# Recognition of a Veillonella single-stranded DNA-binding protein by a nanobody

Target, single-stranded DNA-binding protein from Veillonella: MISQNEVHLAGWLVNDAVVGYTKDNREVAIFTMVTYRDNDREKKEYHRVVSLRNASEIGILKSGEGVHVWGTLHTRTYTTKNGIEKTVTEIVAHNVTMEM

Starting nanobody (VHH): QVQLVESGGGLVQPGGSLRLSCAASGSTFSPAISGWYRQAPGKQRELVAHIIGNRGINYADSVKGRFTISRDNAKNTVYLQMNSLKPEDTAVYYCNEEYIDWDLETLDLEGITTSWGQGTQVTVSS

Computed backbone of the complex, before any changes:
């Protein structure tokens, strides 16, 4: 069996995108978006999105802008300043397009 | 914590106008999402309008062109201007706000707080 990992989301930014840098000094755009489970506006789902492609262009997106995101789910673990390990799932986008 | 108080409901004739207000208190930062929902007797609650930031505005098809959502961040208040009211708009209107707690270092989402108002009745009747 060949594993598959692919995500397509359509929704809205809930914060302004920011441009950050990886340890290898590569530009990355970061934002969180909201979608509605089953198109039920009471069932909000929040997704962290990171993109290494077109980071400077994506980095100008503002809270409330509508987007389509195609990417893959990535799990990462980090340690907080208090020594607590946290595991988060994020979407590494290979395509982000504006809607509306 | 965060308390939402709606006002501006009432009885109005068809074709009339009302402006709903939802004032937030007890918050130290702005909500990520503000919205208006309504529930008519015997029906499910439905989204009327939402606003994300200052540009993520969406309306239910049944109110497009008649209703306008807006937000005054200085007053922590979201508004719903309702024009050309119809009997079908009769419902209890609720405001809803979502607050996101961000990790300031990583910008990861650490928490979500959802608040609902108590509701305000809008009745459109001859």
């Amino acid at each position: 069996m060949i594993s598959q990992n692919e995500v397509h989301l359509a929704g809205w930014l809930v914060n302004d995108a920011v441009v950050g840098y990886t340890k290898d000094n590569r530009e990355v755009a970061i934002f969180t978006m909201v979608t509605y489970r089953d198109n039920d506006r009471e069932k909000k789902e929040y997704h962290r999105v990171v993109s290494l492609r077109n980071a400077s262009e994506i980095g100008i997106l503002k809270s409330g802008e509508g987007v389509h995101v195609w990417g893959t789910l990535h799990t990462r673990t980090y340690t907080t300043k208090n020594g607590i390990e946290k595991t988060v799932t994020e979407i590494v986008a290979h395509n982000v397009t504006m809607e509306m | 914590q965060v308390q939402l108080v709606e006002s501006g409901g009432g009885l109005v004739q068809p074709g009339g106008s009302l402006r709903l207000s939802c004032a937030a208190s007890g918050s130290t930062f702005s909500p990520a999402i503000s919205g208006w929902y309504r529930q008519a007797p015997g029906k499910q609650r439905e989204l009327v309008a939402h606003i994300i930031g200052n540009r993520g505005i969406n309306y239910a098809d049944s109110v497009k062109g008649r209703f306008t959502i807006s937000r005054d961040n200085a007053k922590n208040t979201v508004y719903l201007q309702m024009n050309s009211l119809k009997p079908e708009d009769t419902a209890v209107y609720y405001c809803n706000e979502e607050y996101i707690d961000w990790d300031l270092e990583t910008l990861d989402l650490e928490g979500i707080t959802t608040s609902w108002g108590q509701g305000t009745q809008v009745t459109v009747s001859s």

The site lies mainly on the target's strands, where Trp12, Val34, Tyr36 and Tyr46 offer hydrophobic surface beside the basic Lys44, Arg48 and Arg76. Target loops add Val14, Arg41, Glu42, Lys81 and the stretch from Lys62 to Gly64. The binder meets this surface with all three CDRs and part of its framework.

All structures and binding outcomes here are computed, with no experiment behind them. Each round mutates the parent sequence, the best binder so far. Numbering is sequential along each chain and follows no antibody scheme.

## Round 1: Glu98 to Trp

With the parent sequence as the baseline, Glu98 to Trp sharply lowers predicted affinity. In CDR3, Glu98 forms a salt bridge with target Lys44 and a hydrogen bond to target Tyr46. The variant cannot be placed reliably, probably because a bulky, neutral indole is no substitute for that carboxylate. The mutation is discarded.

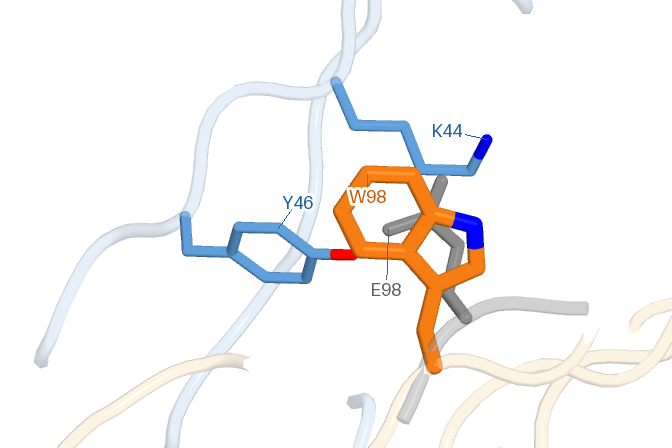
Glu98 to Trp beside target Lys44 and Tyr46, with the old side chain gray, the new one orange and target residues blue. Throughout, dashed lines are the polar contacts of just the one model drawn; the text goes by what most predictions agree on, which may be fewer bonds.

## Round 2: Leu107 to Phe

Leu107 to Phe is predicted to leave binding essentially unchanged. Either CDR3 residue rests against target Val18 and hydrogen-bonds through its backbone to target Arg48. A backbone bond needs no particular side chain, and the ring apparently adds little. Leu107 stays.

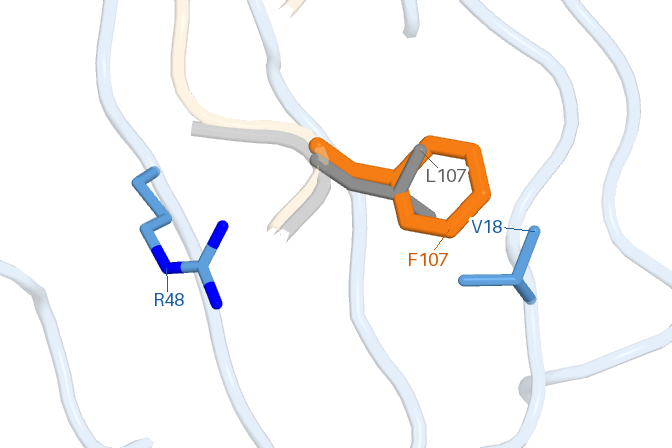
Leu107 to Phe, with target Val18 and Arg48.

## Round 3: Positions 53, 55, 58 and 112

With Gly53 to Arg, Arg55 to Phe, Asn58 to Ser and Ile112 to Asp, the binder is expected to bind far less avidly. In the parent, CDR2's Arg55 lies along target Lys62, Gly64 and Glu65, pairing with the last, while CDR3's Ile112 covers target Tyr46. Gly53 and Asn58 only graze the target. Losing an ion pair and putting charge against a ring could both hurt, but no dependable model emerges and no mutation can be singled out. None is kept.

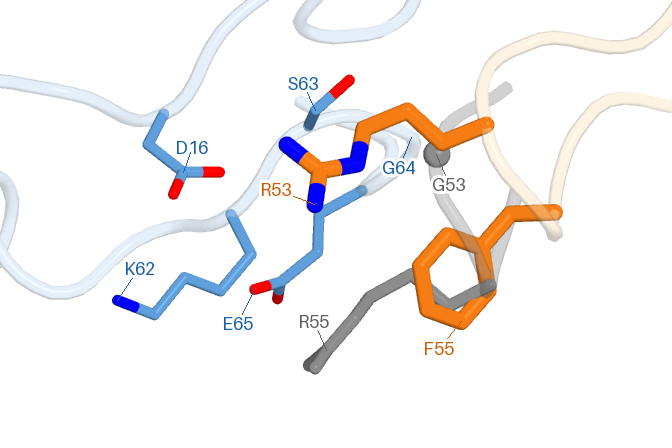
Arg55 to Phe and Gly53 to Arg, with target Asp16 and Lys62 through Glu65.

## Round 4: Glu105 to Asp

Glu105 to Asp yields a tighter predicted binder. The shorter CDR3 acid retains the salt bridge to target Lys81. Elsewhere, framework Tyr37 and Arg45 gain packing against target Glu42, while binder Arg55 loses its ion pair with target Glu65. The benefit may come from a small resettling of the interface. This variant becomes the parent.

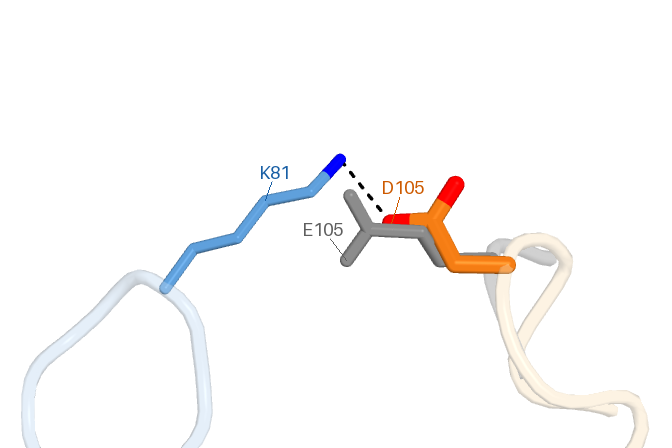
Glu105 to Asp, with target Lys81.

## Round 5: Glu98 to Pro

Against the new baseline, Glu98 to Pro greatly lowers predicted affinity, leaving no trustworthy binding geometry. Proline cannot reproduce the bonds to target Lys44 and Tyr46, and it constrains the backbone. Since large Trp and small Pro fare alike, the missing carboxylate is the likelier common cause. Glu98 stays.

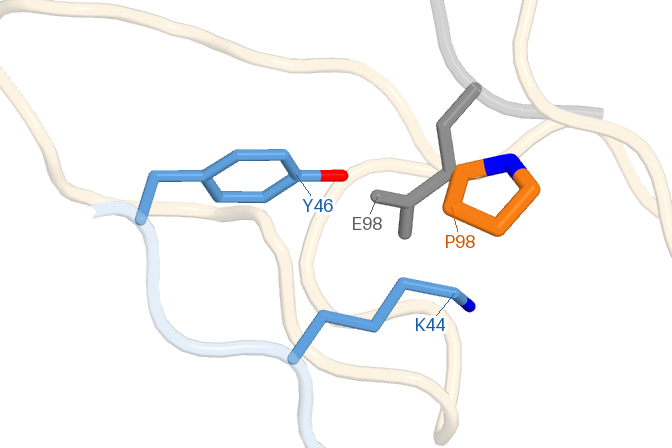
Glu98 to Pro, superimposed on the parent's pose, with target Lys44 and Tyr46.

## Round 6: Leu109 to Ile

The calculations predict that Leu109 to Ile strengthens binding. Both isomers pack against target Tyr46 from CDR3, and binder Arg45 gives up its packing on target Glu42. These contacts do not explain the gain, although branching nearer the backbone might suit the local shape. Ile109 is carried forward.

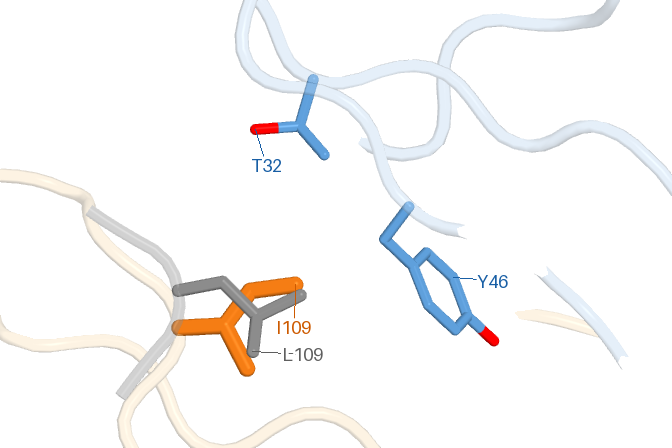
Leu109 to Ile, with target Thr32 and Tyr46.

## Round 7: Asn58 to Tyr

With Asn58 to Tyr, the modelled binder holds the target less avidly. Asn58 rests on target Trp12, whereas the tyrosine lies against target Arg41. Binder Leu47 and His50 also gain contact with Arg41, but binder Tyr37 loses its hydrogen bond to that residue's backbone, and packing on target Tyr36 and Tyr46 diminishes. The ring seems to displace more than it adds, and is rejected.

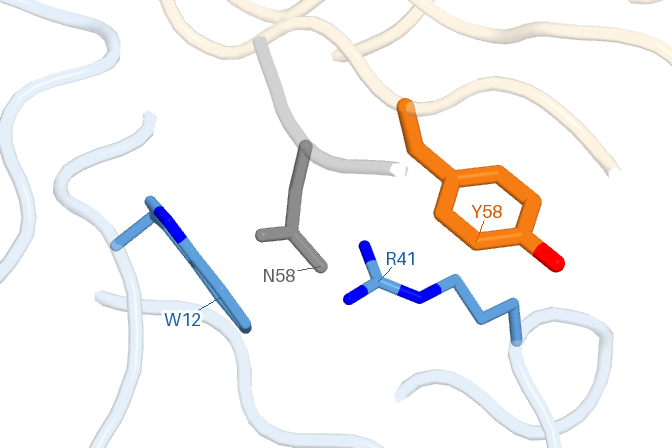
Asn58 to Tyr, with target Trp12 and Arg41.

## Round 8: Positions 53, 55, 98 and 110

Applied together, Gly53 to Arg, Arg55 to His, Glu98 to Lys and Glu110 to Asp yield a much looser predicted binder, with no well-defined placement. Lys98 would face target Lys44 with like charge, a plausible cause. However, the set also replaces Arg55 along the target's Lys62 loop and alters Gly53 and Glu110, which lightly touch target Ser63 and Lys86, respectively. The parent is retained.

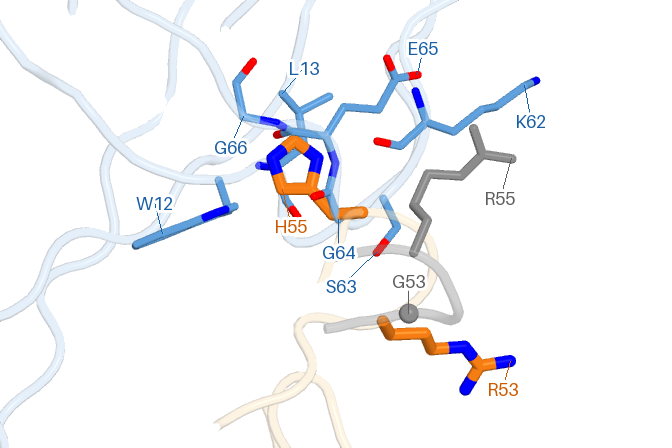
Arg55 to His and Gly53 to Arg, superimposed on the parent's pose, with target Trp12, Leu13 and Lys62 through Gly66.

## Round 9: Positions 55, 56, 105 and 109

Relative to the parent, Arg55 to Asn, Gly56 to Lys, Asp105 to Gly and Ile109 to Asp together lower predicted affinity steeply. Asn55 only brushes the loop that arginine covered, Gly105 cannot pair with target Lys81, and Asp109 leaves target Tyr46. Lys56 does reach target Trp12 and Gly64, but the binder shifts, breaking framework bonds to target Arg41 and Glu42. The losses probably compound, and the set is dropped.

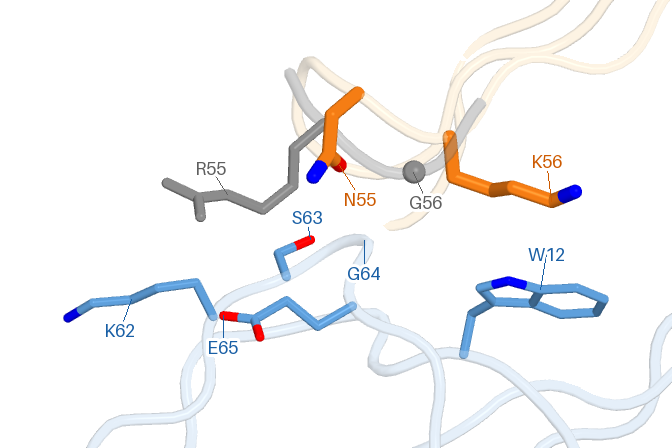
Arg55 to Asn and Gly56 to Lys, with target Trp12 and Lys62 through Glu65.

## Round 10: Positions 53, 55, 96 and 98

The combination of Gly53 to Asn, Arg55 to Lys, Asn96 to Lys and Glu98 to Val is predicted to weaken binding severely. In the parent, Asn96 and Glu98 both bond to target Lys44. Removing the acid and adding a nearby positive charge should disfavor that lysine, but the complex is too uncertain to inspect, and the CDR2 mutations may contribute. The parent stands.

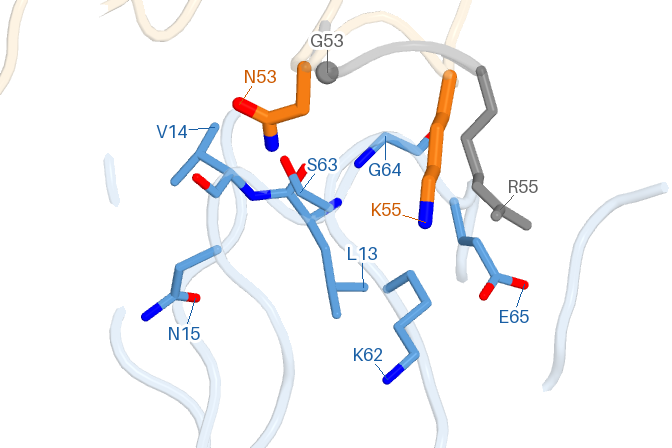
Arg55 to Lys and Gly53 to Asn, superimposed on the parent's pose, with target Leu13 through Asn15 and Lys62 through Glu65.

## Round 11: Trp102 to Tyr

With Trp102 to Tyr, the binder is expected to bind about as before. The CDR3 indole covers target Val14, Asn15 and Thr32. Tyrosine packs only on Thr32 but hydrogen-bonds to both it and Asn15, so polar bonding may offset the smaller footprint. Trp102 is retained.

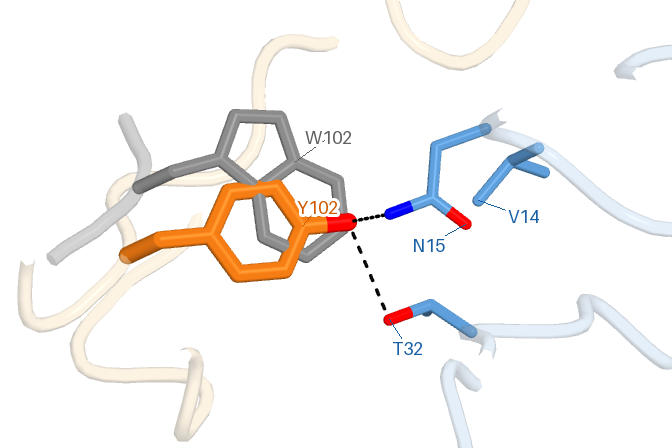
Trp102 to Tyr, with target Val14, Asn15 and Thr32.

## Round 12: Positions 52, 98, 106 and 112

Ile52 to Leu, Glu98 to Tyr, Thr106 to Ser and Ile112 to Leu yield a far looser predicted binder that lacks a credible bound model. The conservative swaps could disturb the packing of Ile52 on target Trp12, Val14 and Gly64, Thr106 on target Tyr78, or Ile112 on target Tyr46. Earlier single mutations make the loss of Glu98 the leading suspect. None is adopted.

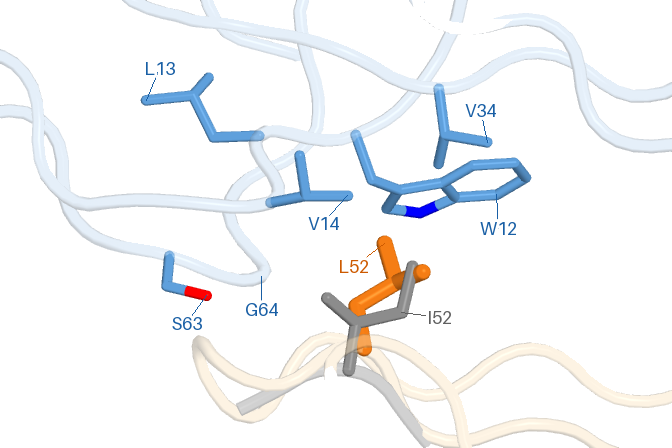
Ile52 to Leu, superimposed on the parent's pose, with target Trp12, Leu13, Val14, Val34, Ser63 and Gly64.

## Round 13: Gly56 to Ala

Gly56 to Ala keeps predicted affinity near baseline. The CDR2 glycine skims target Gly64, and alanine makes no lasting contact. Binder Ile33 loses packing while binder Ala32, Leu47 and Ile52 gain some, apparently an even exchange. Gly56 remains.

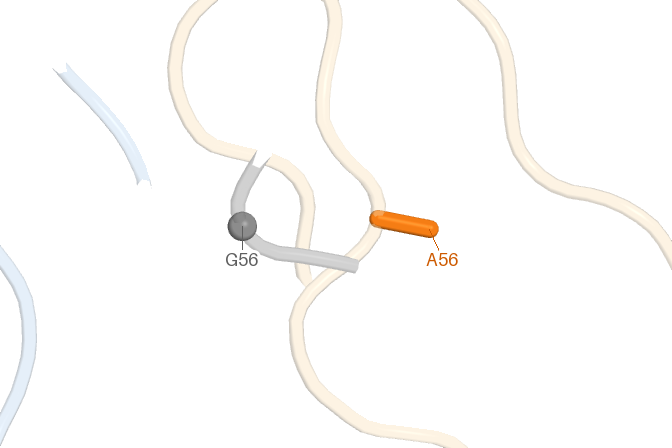
Gly56 to Ala, with the old binder superimposed on the new pose and no target residue near enough to draw.

## Round 14: His50 to Trp

His50 to Trp is predicted to weaken binding. Both CDR2 rings pack against target Trp12 and Tyr36 and hydrogen-bond to the latter. However, binder Leu47 moves from Tyr36 to target Arg41, and binder Asn58 loses Trp12, suggesting that the indole crowds its neighbors. His50 stays.

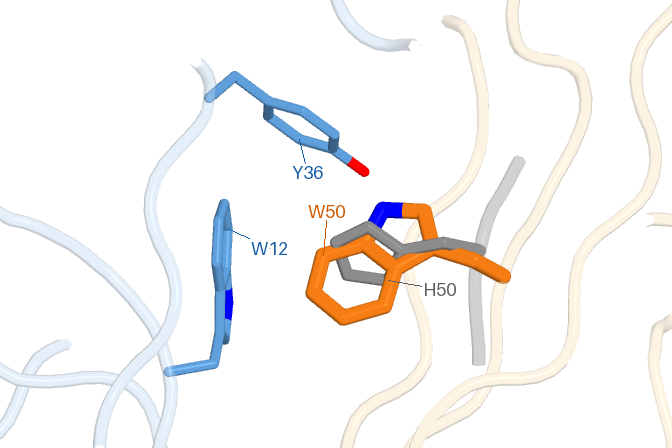
His50 to Trp, with target Trp12 and Tyr36.

## Round 15: Positions 30, 58, 100 and 105

With Ser30 to Glu, Asn58 to Asp, Ile100 to Val and Asp105 to Glu, the binder is expected to bind more avidly. Glu30 makes no persistent contact, Asp58 still rests on target Trp12, and the restored Glu105 still pairs with target Lys81. Val100 keeps target Tyr46 but releases target Val14, which binder Ala32 now touches. Binder Glu98 gains packing on Tyr46 and binder Trp102 a hydrogen bond to target Thr32, while binder Ile33 loses packing. The gain belongs to the set as a whole, which becomes the parent.

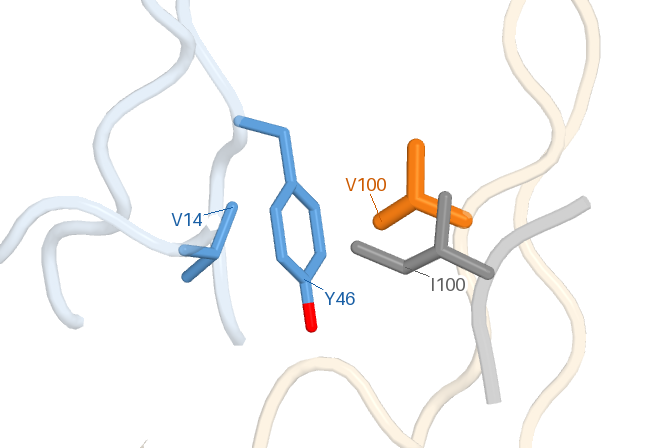
Ile100 to Val, with target Val14 and Tyr46.

## Round 16: Ile33 to Thr

Ile33 to Thr yields a much looser predicted binder. In this parent the CDR1 isoleucine only grazes target Tyr36, Lys44 and Tyr46, and threonine actually packs against Lys44. Binder Glu105 loses its salt bridge to target Lys81, while binder Gly56 gains a backbone hydrogen bond to target Gly64. The local contacts do not explain so large a penalty; isoleucine may help support the binder's loops. It is kept.

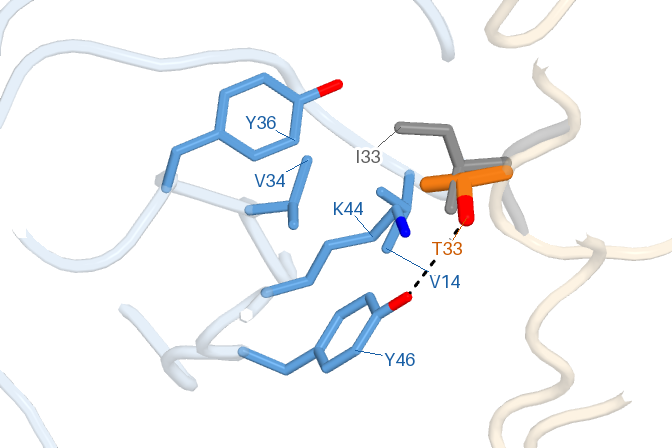
Ile33 to Thr, with target Val14, Val34, Tyr36, Lys44 and Tyr46.

## Round 17: His50 to Trp

Against the current parent, His50 to Trp greatly lowers predicted affinity. The indole keeps target Trp12 and the hydrogen bond to target Tyr36, but no longer packs on that tyrosine. Binder Leu47 again loses Tyr36, and binder Asp58 loses Trp12. Crowding remains the likely reason, and gains at binder Ile33, Thr106 and Ile109 do not compensate. His50 stays.

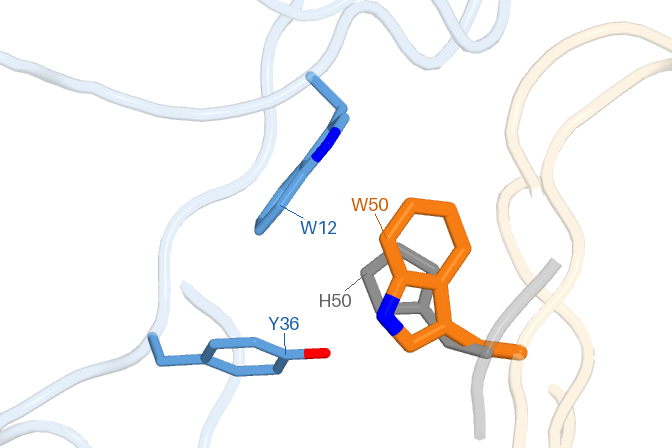
His50 to Trp, with target Trp12 and Tyr36.

## Round 18: Val100 to Tyr

Val100 to Tyr is predicted to weaken binding. The tyrosine abandons target Tyr46 for target Val14, packing on it and hydrogen-bonding to its backbone. Binder Trp102 loses Val14 and its bond to target Thr32, and binder Glu98 loses packing on Tyr46. The ring appears to compete with its CDR3 neighbors, and is not kept.

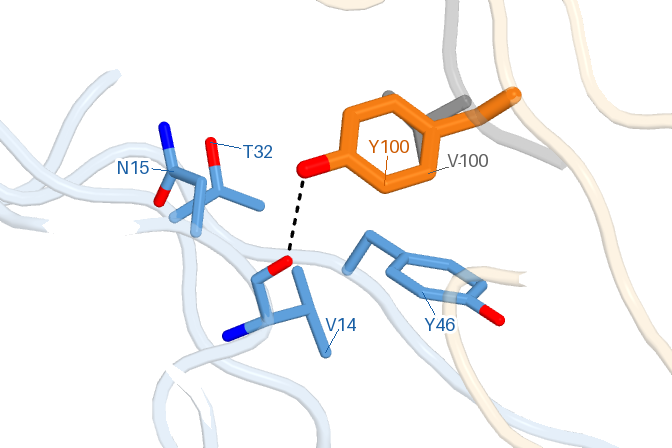
Val100 to Tyr, with target Val14, Asn15, Thr32 and Tyr46.

## Round 19: Asp58 to Thr

With Asp58 to Thr, the modelled binder holds the target far less avidly. Aspartate packs on target Trp12, whereas threonine just brushes Trp12 and Arg41. Further away, binder Glu98 loses its salt bridge to target Lys44 and its packing on target Tyr46. The branched side chain may fit poorly and unsettle the wider interface. Asp58 is retained.

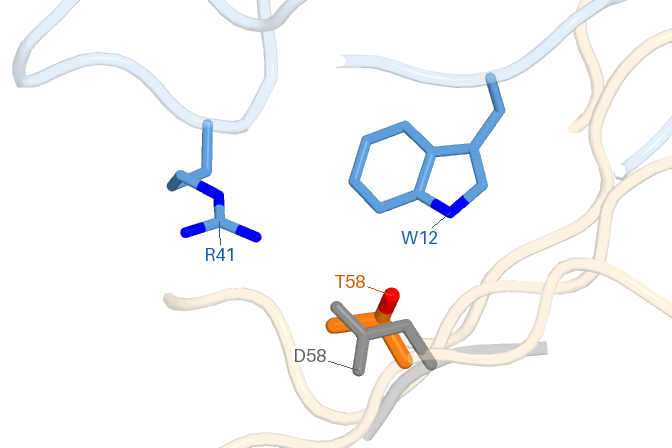
Asp58 to Thr, with target Trp12 and Arg41.

## The resulting binder

The best design comes from round 15. It differs from the start by Ser30 to Glu, Asn58 to Asp, Ile100 to Val and Leu109 to Ile. Its complex is modelled with confidence, and its predicted binding is far stronger than the starting nanobody's.

Final sequence: QVQLVESGGGLVQPGGSLRLSCAASGSTFEPAISGWYRQAPGKQRELVAHIIGNRGIDYADSVKGRFTISRDNAKNTVYLQMNSLKPEDTAVYYCNEEYVDWDLETLDIEGITTSWGQGTQVTVSS

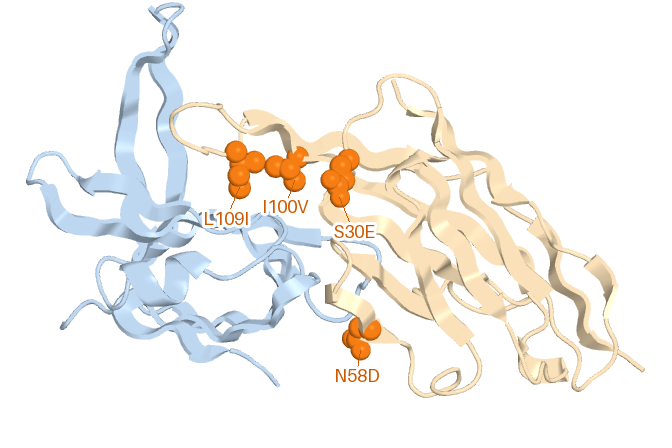
The final complex, with the target pale blue, the binder pale orange and side chains that differ from the start as orange spheres.

## What the target asks of a binder

The predictions favor glutamate at binder position 98, bonded to target Lys44 and Tyr46; every variant lacking it loses a reliable binding geometry. Around Tyr46 they favor aliphatic side chains: Val100, Ile109 and Ile112. Near target Trp12 and Tyr36 they favor the compact His50 ring and Asp or Asn at 58. Ile33 is preferred to threonine despite its sparse contacts.

At the edges, either acid at binder position 105 pairs with target Lys81, Trp or Tyr serves at 102, and Leu or Phe at 107. Other models of the interface's contacts rest on less evidence: binder Ile52 and Arg55 are changed only in combinations, while the salt bridges of binder Asp108 to target Arg48 and Arg76, and of framework Arg45 to target Glu42, are never tested by mutating those residues.

The predictions disfavor Trp at 50, Tyr or Thr at 58, Tyr at 100 and, less certainly, positive charge facing target Lys44. On this surface, a larger ring that keeps or adds a contact of its own tends to cost its neighbors theirs.